Binder design against a Halovenus ribosomal-protein-alanine N-acetyltransferase, round by round

The target is the ribosomal-protein-alanine N-acetyltransferase from Halovenus; the sequence shown may be one domain of it.

Target: MVTIRDGRPTDHTKLRTIQENALSASSPGLLESGTRGPLGLVVADDNGPVGYVLVLESKETALLLELAVASARQGDGIGSALLEAALARVEAETVRLTAHAADSRVHRFYERHGFERRDVLDGYFESGDGIVFTKQL

Starting binder, a 65-residue miniprotein: DDEFIKYYKDIIPVLNKELIALVKSSSSKKKEIKKKIDKVRKALDAATSPEEYKSVLKEMLEILN

The two are predicted to dock like this:
Amino acid sequence: MVTIRDGRPTDHTKLRTIQENALSASSPGLLESGTRGPLGLVVADDNGPVGYVLVLESKETALLLELAVASARQGDGIGSALLEAALARVEAETVRLTAHAADSRVHRFYERHGFERRDVLDGYFESGDGIVFTKQL
Amino acid sequence: DDEFIKYYKDIIPVLNKELIALVKSSSSKKKEIKKKIDKVRKALDAATSPEEYKSVLKEMLEILN
Repeated sequence: MVTIRDGRPTDHTKLRTIQENALSASSPGLLESGTRGPLGLVVADDNGPVGYVLVLESKETALLLELAVASARQGDGIGSALLEAALARVEAETVRLTAHAADSRVHRFYERHGFERRDVLDGYFESGDGIVFTKQL
Repeated sequence: DDEFIKYYKDIIPVLNKELIALVKSSSSKKKEIKKKIDKVRKALDAATSPEEYKSVLKEMLEILN
């Protein structure tokens, strides 16, 4: 059974493995910011971490920095559960993220959760443009 | 003392990337946005405590709103 919980410092090593394997470009230091710094970290747990989401929140805006699920567990609804839990924890009015323009499956994922396309960021990723998605809460 | 800063500093490049892209995509508000970024940049250079760093990071994020 998968449970959704706040991240803990002891999750770090397992989450780093998920980050390295699930994200094509990663920043190792962001995970530490989620357990010992200013980021919010939500973890999907099934006998240990199987996914996570990192959020930076200010008064009016929250930025969804990373959402990743262990490769073997993708397609099981874990990403949706993580996103819904992260959104339920946000107090800001707007949630923002930037996704790769070529990843239509990711676009549909966020759109199903009520995000809307707001902007195109030219050359945001090394391999292409970024699409800004926002959701008003 | 400075040990805590490492937990904040890796967020800065992410926010800078978003802010740089915002300036490129803005036509009518470019000058206003650059002015806000310049102010935040100075505050970031002056920050020496966790509270100051956190405040600056949130300020950077608010520019994107």

Every structure and every binding outcome below is a prediction computed from modeled complexes of the two proteins; nothing here has been measured.

1. Round 1 makes one mutation in the starting design, E3Y. Glu3 sits near the start of the binder's helix 1 and has no steady contact with the target. The E3Y variant — a drop; it is predicted to bind the target worse, so the starting design remains the incumbent. Tyr3 finds no steady partner either. Elsewhere, binder Asp10 loses its hydrogen bond to the backbone of target Gly29, and Leu61 loses its contact with target Ala62. Why a residue that touches nothing should matter is not clear from the contacts.

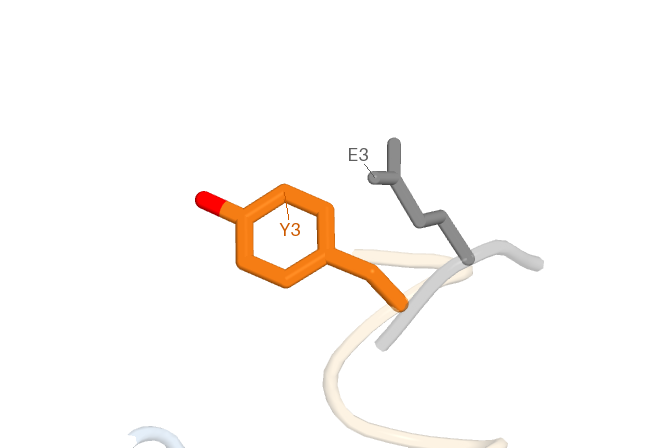
Close-up of E3Y, with the old side chain in gray and the new one in orange; no target residue (blue) is close enough to be drawn. Dashes in these pictures mark polar contacts in a single prediction; the text goes by what most predictions agree on, which may be fewer bonds.

2. Round 2 joins two mutations, D10H + K58Y. On helix 1, Asp10 lies against target Gly29 and hydrogen-bonds to its backbone; on helix 3, Lys58 rests on target Ser58. Should D10H + K58Y be made, recognition of the target is predicted to continue about unaltered, and the incumbent stays. His10 still touches Gly29 but without the hydrogen bond, while Tyr58 keeps Ser58 and adds a hydrogen bond to the backbone of target Glu57. One polar contact lost and one gained may roughly cancel, though the pair cannot be separated.

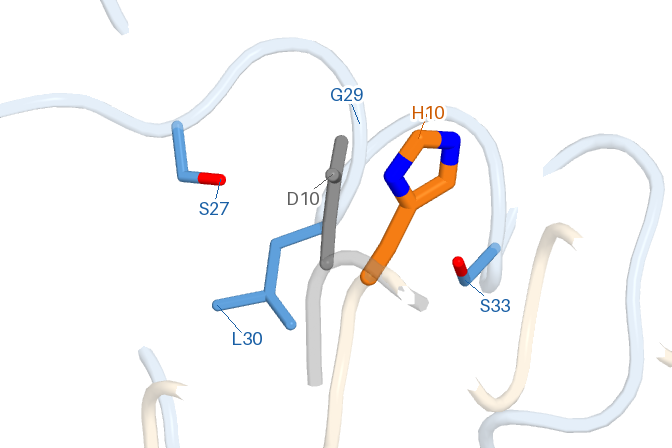
Close-up of D10H, with target residues Ser27, Gly29, Leu30 and Ser33.

3. Round 3 tries V14H. Val14, in the middle of helix 1, sits against target Leu65. So, the V14H variant versus the incumbent: the variant is predicted to bind weaker, and it is set aside. His14 meets target Leu30 instead of Leu65. Trading one leucine for another explains little by itself; the loss of Asp10's hydrogen bond to Gly29 and of Ser25's to target Asp119 may contribute.

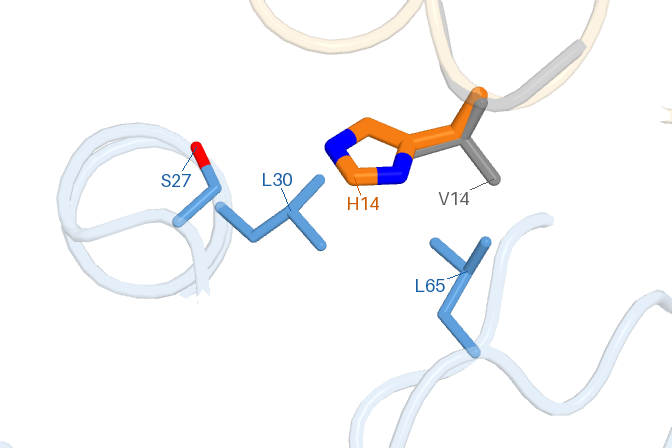
Close-up of V14H, with target residues Ser27, Leu30 and Leu65.

4. Round 4 combines Y7A + L64F + N65D. Tyr7, on helix 1, lies over target Glu32 and Arg36, with hydrogen bonds to Arg36 and, through its own backbone, to Ser33. Leu64, at the end of helix 3, rests on target Arg96 and bonds to it through its backbone. Asn65, the last residue, hydrogen-bonds to target Glu60 and Thr61. The Y7A + L64F + N65D variant — a drop; the model expects it to bind worse, and the incumbent stands. Ala7 keeps only the backbone bond and a contact with Ser33. Phe64 touches Thr61, Leu63 and Arg96, and Asp65 still bonds to this strand but now sets its negative charge near Glu60. The lost aromatic ring and the added repulsion are both plausible causes, and the round cannot tell them apart.

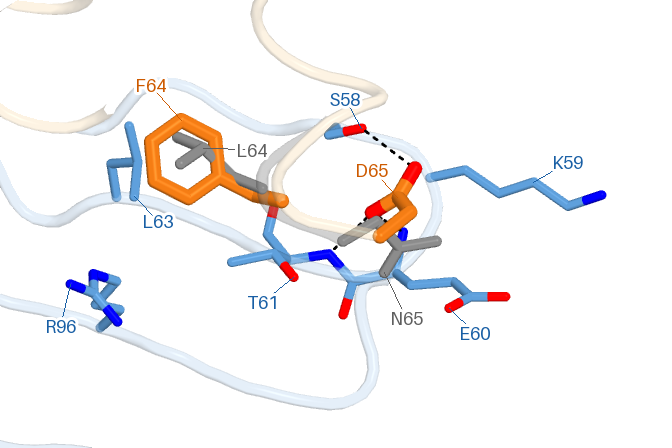
Close-up of N65D and L64F, the old binder laid onto the new pose, with target residues Ser58, Lys59, Glu60, Thr61, Leu63 and Arg96.

5. Round 5 returns to position 10 with D10F alone. Asp10 still has its contact with target Gly29 and the hydrogen bond to that residue's backbone. Should D10F be made, recognition of the target is predicted to improve, so the variant becomes the incumbent and Phe10 is carried forward. Phe10 covers Gly29 without the hydrogen bond. Nearby, binder Lys6 forms a salt bridge with target Glu32, and Tyr7 now hydrogen-bonds to Glu32 rather than Arg36. A likely reason is that an uncharged aromatic ring suits this spot better than an acid that sits not far from the acidic Glu32.

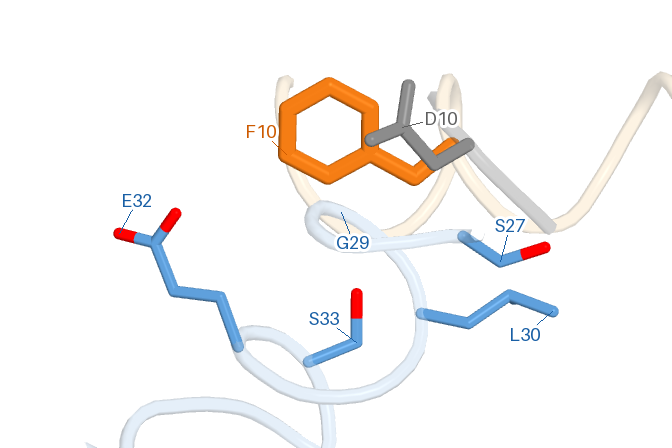
Close-up of D10F, with target residues Ser27, Gly29, Leu30, Glu32 and Ser33.

6. Round 6 makes K29R, in the loop after helix 1. Lys29 has no steady contact with the target. So, the K29R variant versus the incumbent: they are predicted to bind about the same, and the incumbent stays. Arg29 also reaches nothing. Swapping one positive side chain for another, away from the interface, would be expected to change little.

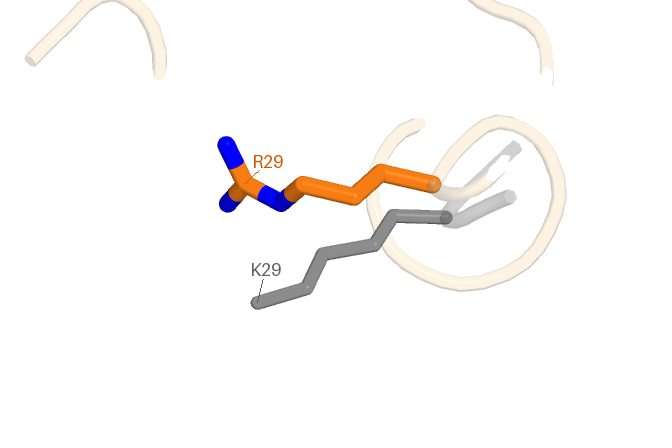
Close-up of K29R; no target residue is close enough to be drawn.

7. Round 7 combines E3Y + F4M + V14H, all on helix 1. In the incumbent, Glu3 is free of the target, Phe4 lies against target Gly37 and Pro38, and Val14 now touches Leu30. The E3Y + F4M + V14H variant — no gain, no loss, by prediction, and the incumbent stays. Tyr3 only grazes target Arg36, Met4 covers the same glycine and proline as Phe4, and His14 reaches both Leu30 and Leu65. The similar contacts fit the similar outcome, although opposing effects could be hidden in the sum.

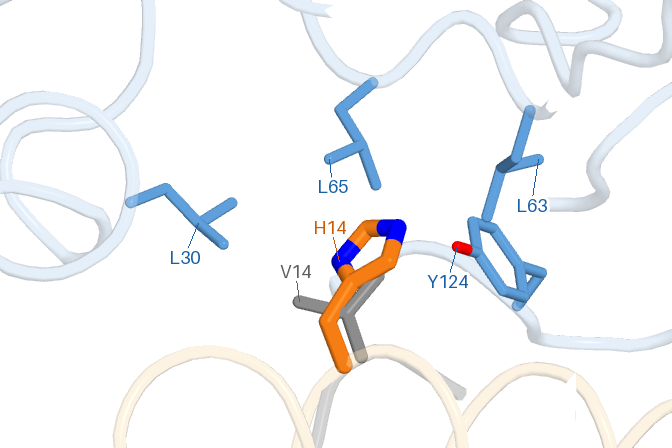
Close-up of V14H, with target residues Leu30, Leu63, Leu65 and Tyr124.

8. Round 8 combines F4M + K58S + L61V. Phe4 rests on target Gly37 and Pro38. On helix 3, Lys58 touches Ser58 and hydrogen-bonds to the backbone of Glu57, and Leu61 spreads over Leu56, Glu57, Ser58, Thr61 and Leu63. Should F4M + K58S + L61V be made, recognition is predicted to improve; all three mutations are carried into the new incumbent. Met4 keeps Pro38, Ser58 of the binder hydrogen-bonds to Ser58 of the target through both side chain and backbone, and Val61 keeps most of Leu61's contacts. Smaller side chains may let helix 3 sit closer to the target strand, but no single mutation can claim the gain.

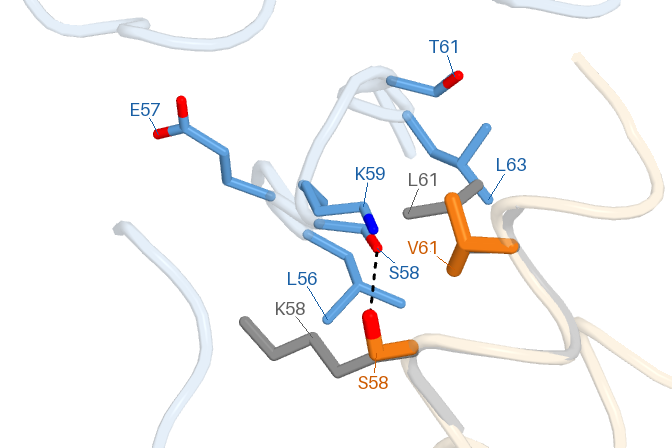
Close-up of L61V and K58S, with target residues Leu56, Glu57, Ser58, Lys59, Thr61 and Leu63.

9. Round 9 tests V14H by itself in the new incumbent, where Val14 touches target Leu30. So, the V14H variant versus the incumbent: they are predicted to bind about the same, and Val14 stays. His14 turns to Leu65, and binder Ser25 loses its hydrogen bond to Asp119. The position appears tolerant here, perhaps because either side chain finds a leucine to rest on.

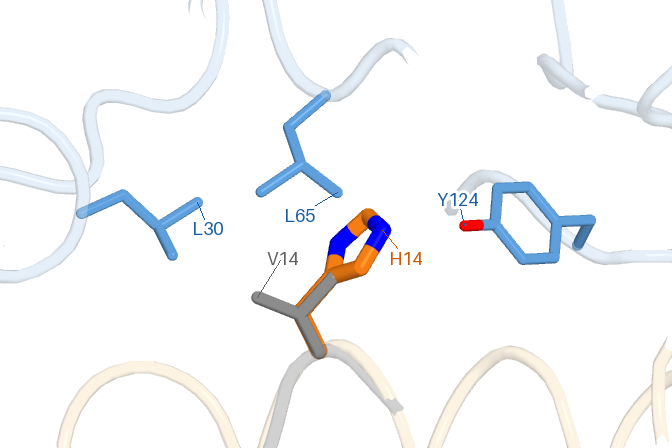
Close-up of V14H, with target residues Leu30, Leu65 and Tyr124.

10. Round 10 makes Y7Q. Tyr7 lies across target Glu32, Ser33, Arg36, Gly37 and Pro38, and its backbone bonds to Ser33. The Y7Q variant — a drop; it is predicted to bind worse, and the incumbent stays. Gln7 actually gains hydrogen bonds, to Glu32 and to Ser33, but loses its contact with Gly37. The likely inference is that extra polar contacts do not repay the loss of a broad aromatic surface.

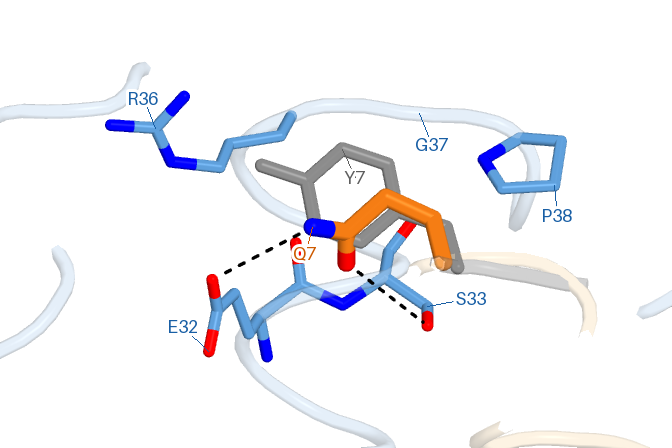
Close-up of Y7Q, with target residues Glu32, Ser33, Arg36, Gly37 and Pro38.

11. Round 11 makes Y7W, replacing the same Tyr7, with the same five target neighbors, by a larger aromatic. Should Y7W be made, recognition of the target is predicted to deteriorate, and Tyr7 stays. Trp7 keeps every listed contact, including the backbone bond to Ser33. The contacts therefore do not explain the result; the extra bulk may fit less comfortably.

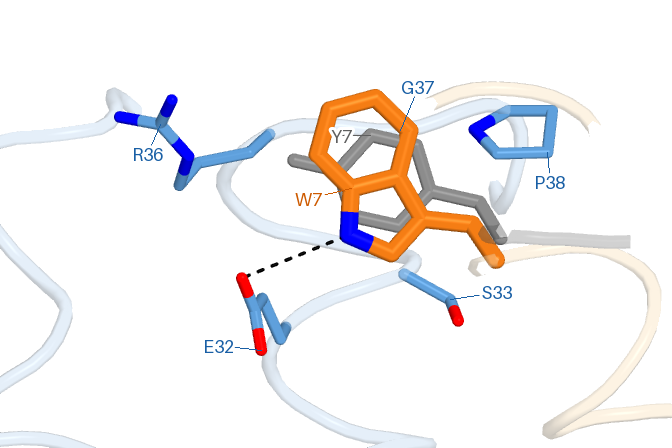
Close-up of Y7W, with target residues Glu32, Ser33, Arg36, Gly37 and Pro38.

12. Round 12 makes S26N, in the loop just past helix 1, where Ser26 has no steady contact. So, the S26N variant versus the incumbent: the two are predicted to bind about equally, and the incumbent stays. Asn26 comes only marginally near target Asp119. Its neighbor Ser25 trades a hydrogen bond with Asp119 for one to the backbone of Val120, an exchange that fits an unchanged outcome.

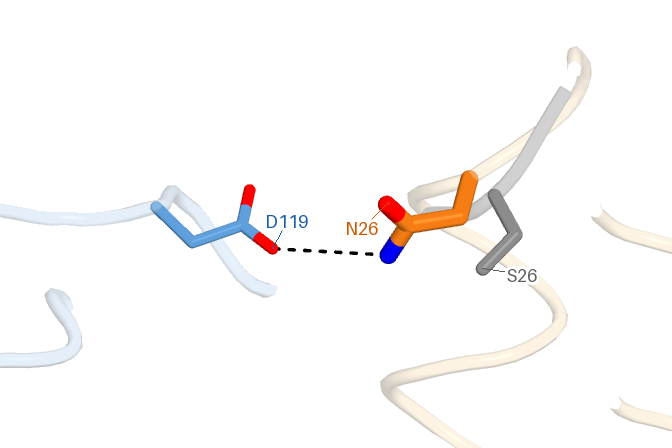
Close-up of S26N, with target residue Asp119.

13. Round 13 combines E3Y + Y7Q + S26N. Glu3 and Ser26 have no steady contact; Tyr7 holds its five-residue patch. The E3Y + Y7Q + S26N variant — a drop, and a large one by prediction; the incumbent stays. Tyr3 now touches Arg36 and hydrogen-bonds to its backbone, and Gln7 bonds to Glu32 and Ser33, yet Lys6 loses its salt bridge with Glu32. That lost charge pairing may be part of the cost, but the three mutations cannot be weighed separately.

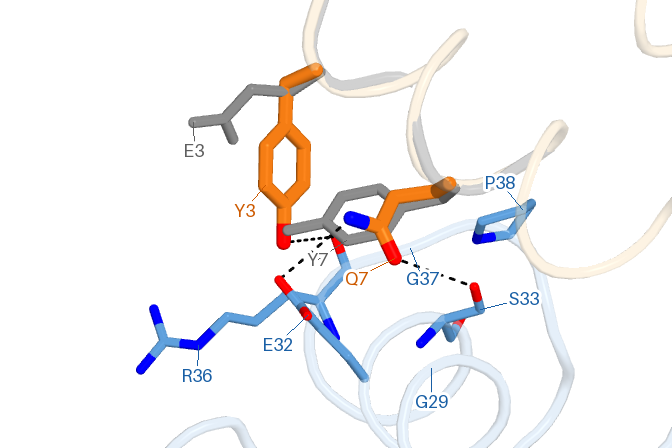
Close-up of Y7Q and E3Y, with target residues Gly29, Glu32, Ser33, Arg36, Gly37 and Pro38.

14. Round 14 combines Y7Q + I11L + V14H. Tyr7 is as before, Ile11 sits one turn further along helix 1 against target Ser33 and Leu39, and Val14 touches Leu30. Should Y7Q + I11L + V14H be made, recognition is predicted to deteriorate greatly; the incumbent stays. Gln7 is left with Ser33 and Pro38, Leu11 moves from Ser33 to Pro38 while keeping Leu39, and His14 stays on Leu30. Lys6 again loses Glu32. The shrunken contact at position 7 is a likely contributor, not a proven sole cause.

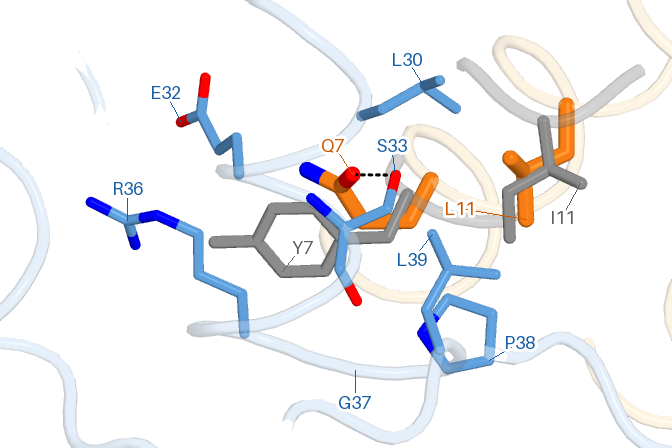
Close-up of Y7Q and I11L, with target residues Leu30, Glu32, Ser33, Arg36, Gly37, Pro38 and Leu39.

15. Round 15 combines Y7Q + I11L + S28A. Tyr7 and Ile11 have the contacts just described, and Ser28, in the loop, has none that is steady. So, the Y7Q + I11L + S28A variant versus the incumbent: the variant is predicted to bind weaker, and the incumbent stays. Gln7 retains only a hydrogen bond to Ser33, Leu11 touches Pro38 and Leu39, and Ala28 remains free. Two salt bridges also vanish, Lys6 with Glu32 and Glu18 with Arg96, which plausibly weakens the helix's hold.

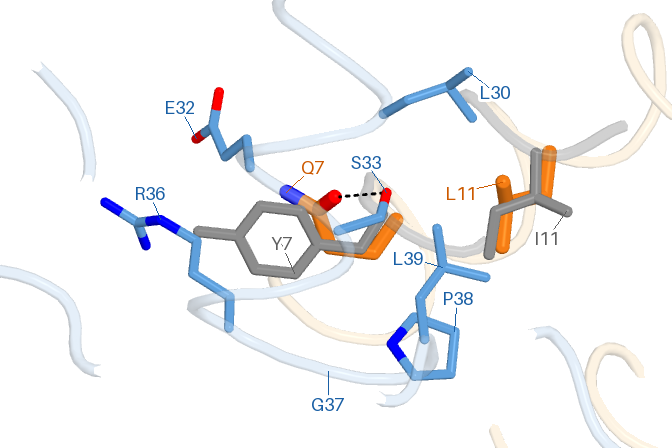
Close-up of Y7Q and I11L, with target residues Leu30, Glu32, Ser33, Arg36, Gly37, Pro38 and Leu39.

16. Round 16 combines Y7L + K17P. Tyr7 covers its usual patch, and Lys17, further along helix 1, rests on target Tyr124 and hydrogen-bonds to its backbone. The Y7L + K17P variant — a drop; weaker binding is predicted, and the incumbent stays. Leu7 keeps most of the patch but not Gly37, and Pro17 has only a marginal contact with Tyr124. Proline cannot offer lysine's side-chain hydrogen bond and tends to disrupt helices, so K17P may well share the blame with Y7L.

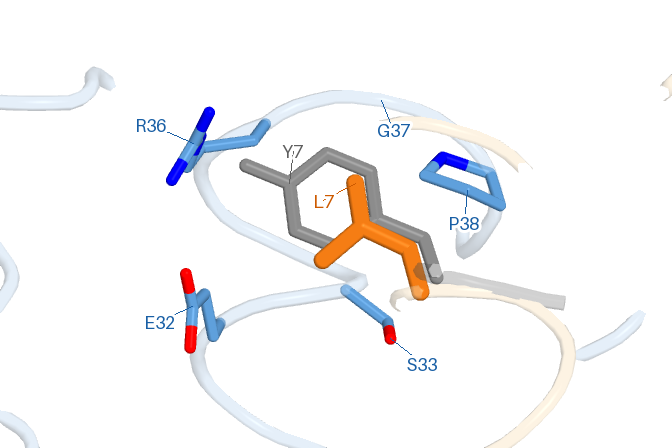
Close-up of Y7L, with target residues Glu32, Ser33, Arg36, Gly37 and Pro38.

17. Round 17 combines V14H + L15V, neighbors on helix 1. Val14 touches target Leu30, and Leu15 rests on Leu56. Should V14H + L15V be made, recognition of the target is predicted to improve, so both mutations enter the new incumbent. His14 keeps Leu30 and adds a hydrogen bond to Ser27, while Val15 has only a light contact with Leu56 and Leu63. Since V14H alone changed little in round 9, the gain may come from L15V or from the pairing; L15V has not been tried alone.

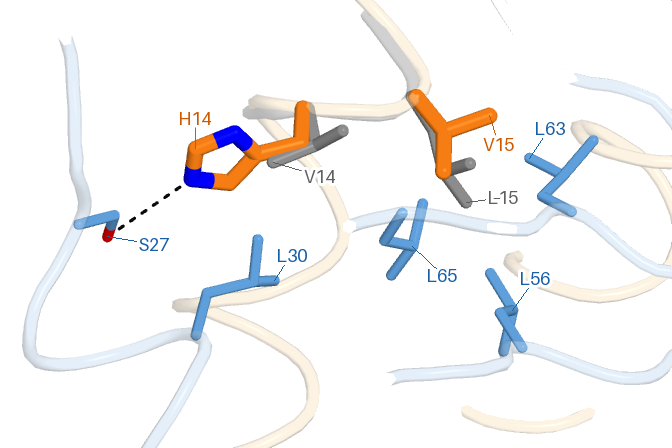
Close-up of V14H and L15V, with target residues Ser27, Leu30, Leu56, Leu63 and Leu65.

18. Round 18 combines Y7K + Y8E + N65K. Tyr7 covers its patch and hydrogen-bonds to Glu32, Tyr8 lies against target Pro38, and Asn65 hydrogen-bonds to Glu60 and Thr61. So, the Y7K + Y8E + N65K variant versus the incumbent: the variant is predicted to bind far weaker, and the incumbent stays. The model does not settle on a trustworthy placement for this variant, so no new contacts can be read from it. Replacing two aromatic side chains with charged ones is a likely reason, though N65K came along with them.

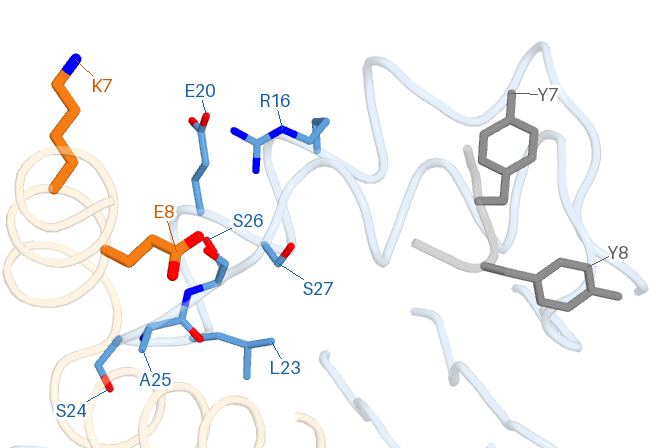
Close-up of Y7K and Y8E, the variant laid onto the earlier design's pose, with target residues Arg16, Glu20, Leu23, Ser24, Ala25, Ser26 and Ser27.

The overall best is therefore the design from round 17, predicted to bind far better than the starting one. It carries F4M + D10F + V14H + L15V + K58S + L61V.

Final binder: DDEMIKYYKFIIPHVNKELIALVKSSSSKKKEIKKKIDKVRKALDAATSPEEYKSVLSEMVEILN

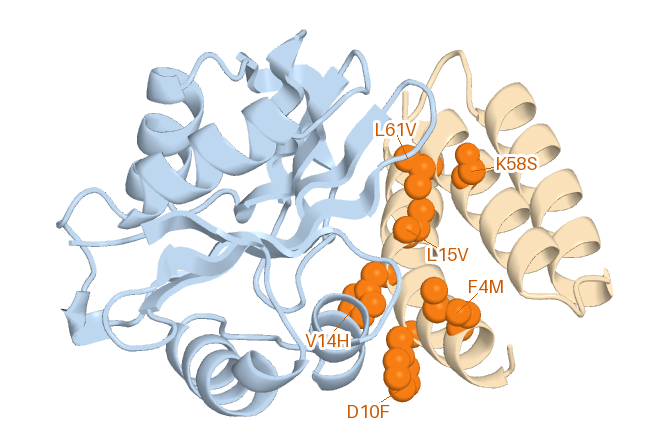
The whole final complex, with the target in pale blue, the binder in pale orange, and the side chains that differ from the starting design as orange spheres.

What this target wants from a binder, as far as the predictions show, is a first helix with an aromatic anchor. They favor tyrosine at position 7, over target Glu32 to Pro38: Gln and Trp alone, and Ala, Leu and Lys in company, all fare worse. Position 10, beside Gly29, favors phenylalanine over aspartate; histidine there, tested only with K58Y, brought no gain. Lys6 can pair with Glu32, and that pairing is missing from several of the weaker variants.

Position 14 accepts valine or histidine, depending on its surroundings, and histidine did best beside Val15. On helix 3, a small polar residue at 58 and a compact nonpolar one at 61 look favorable, with the caution that both arrived together with F4M. Glu18, facing Arg96, and Lys17, at Tyr124, look worth keeping, though 18 was never varied and 17 only alongside Y7L.

The predictions advise against trading Tyr7 for more hydrogen bonds, putting charge in place of the aromatics near Pro38, and adding negative charge near Glu60, the last two seen only in combinations. Loop positions 26 and 29 offer little: their single mutations changed almost nothing. Position 3 is a warning, since E3Y alone was unfavorable for no visible reason.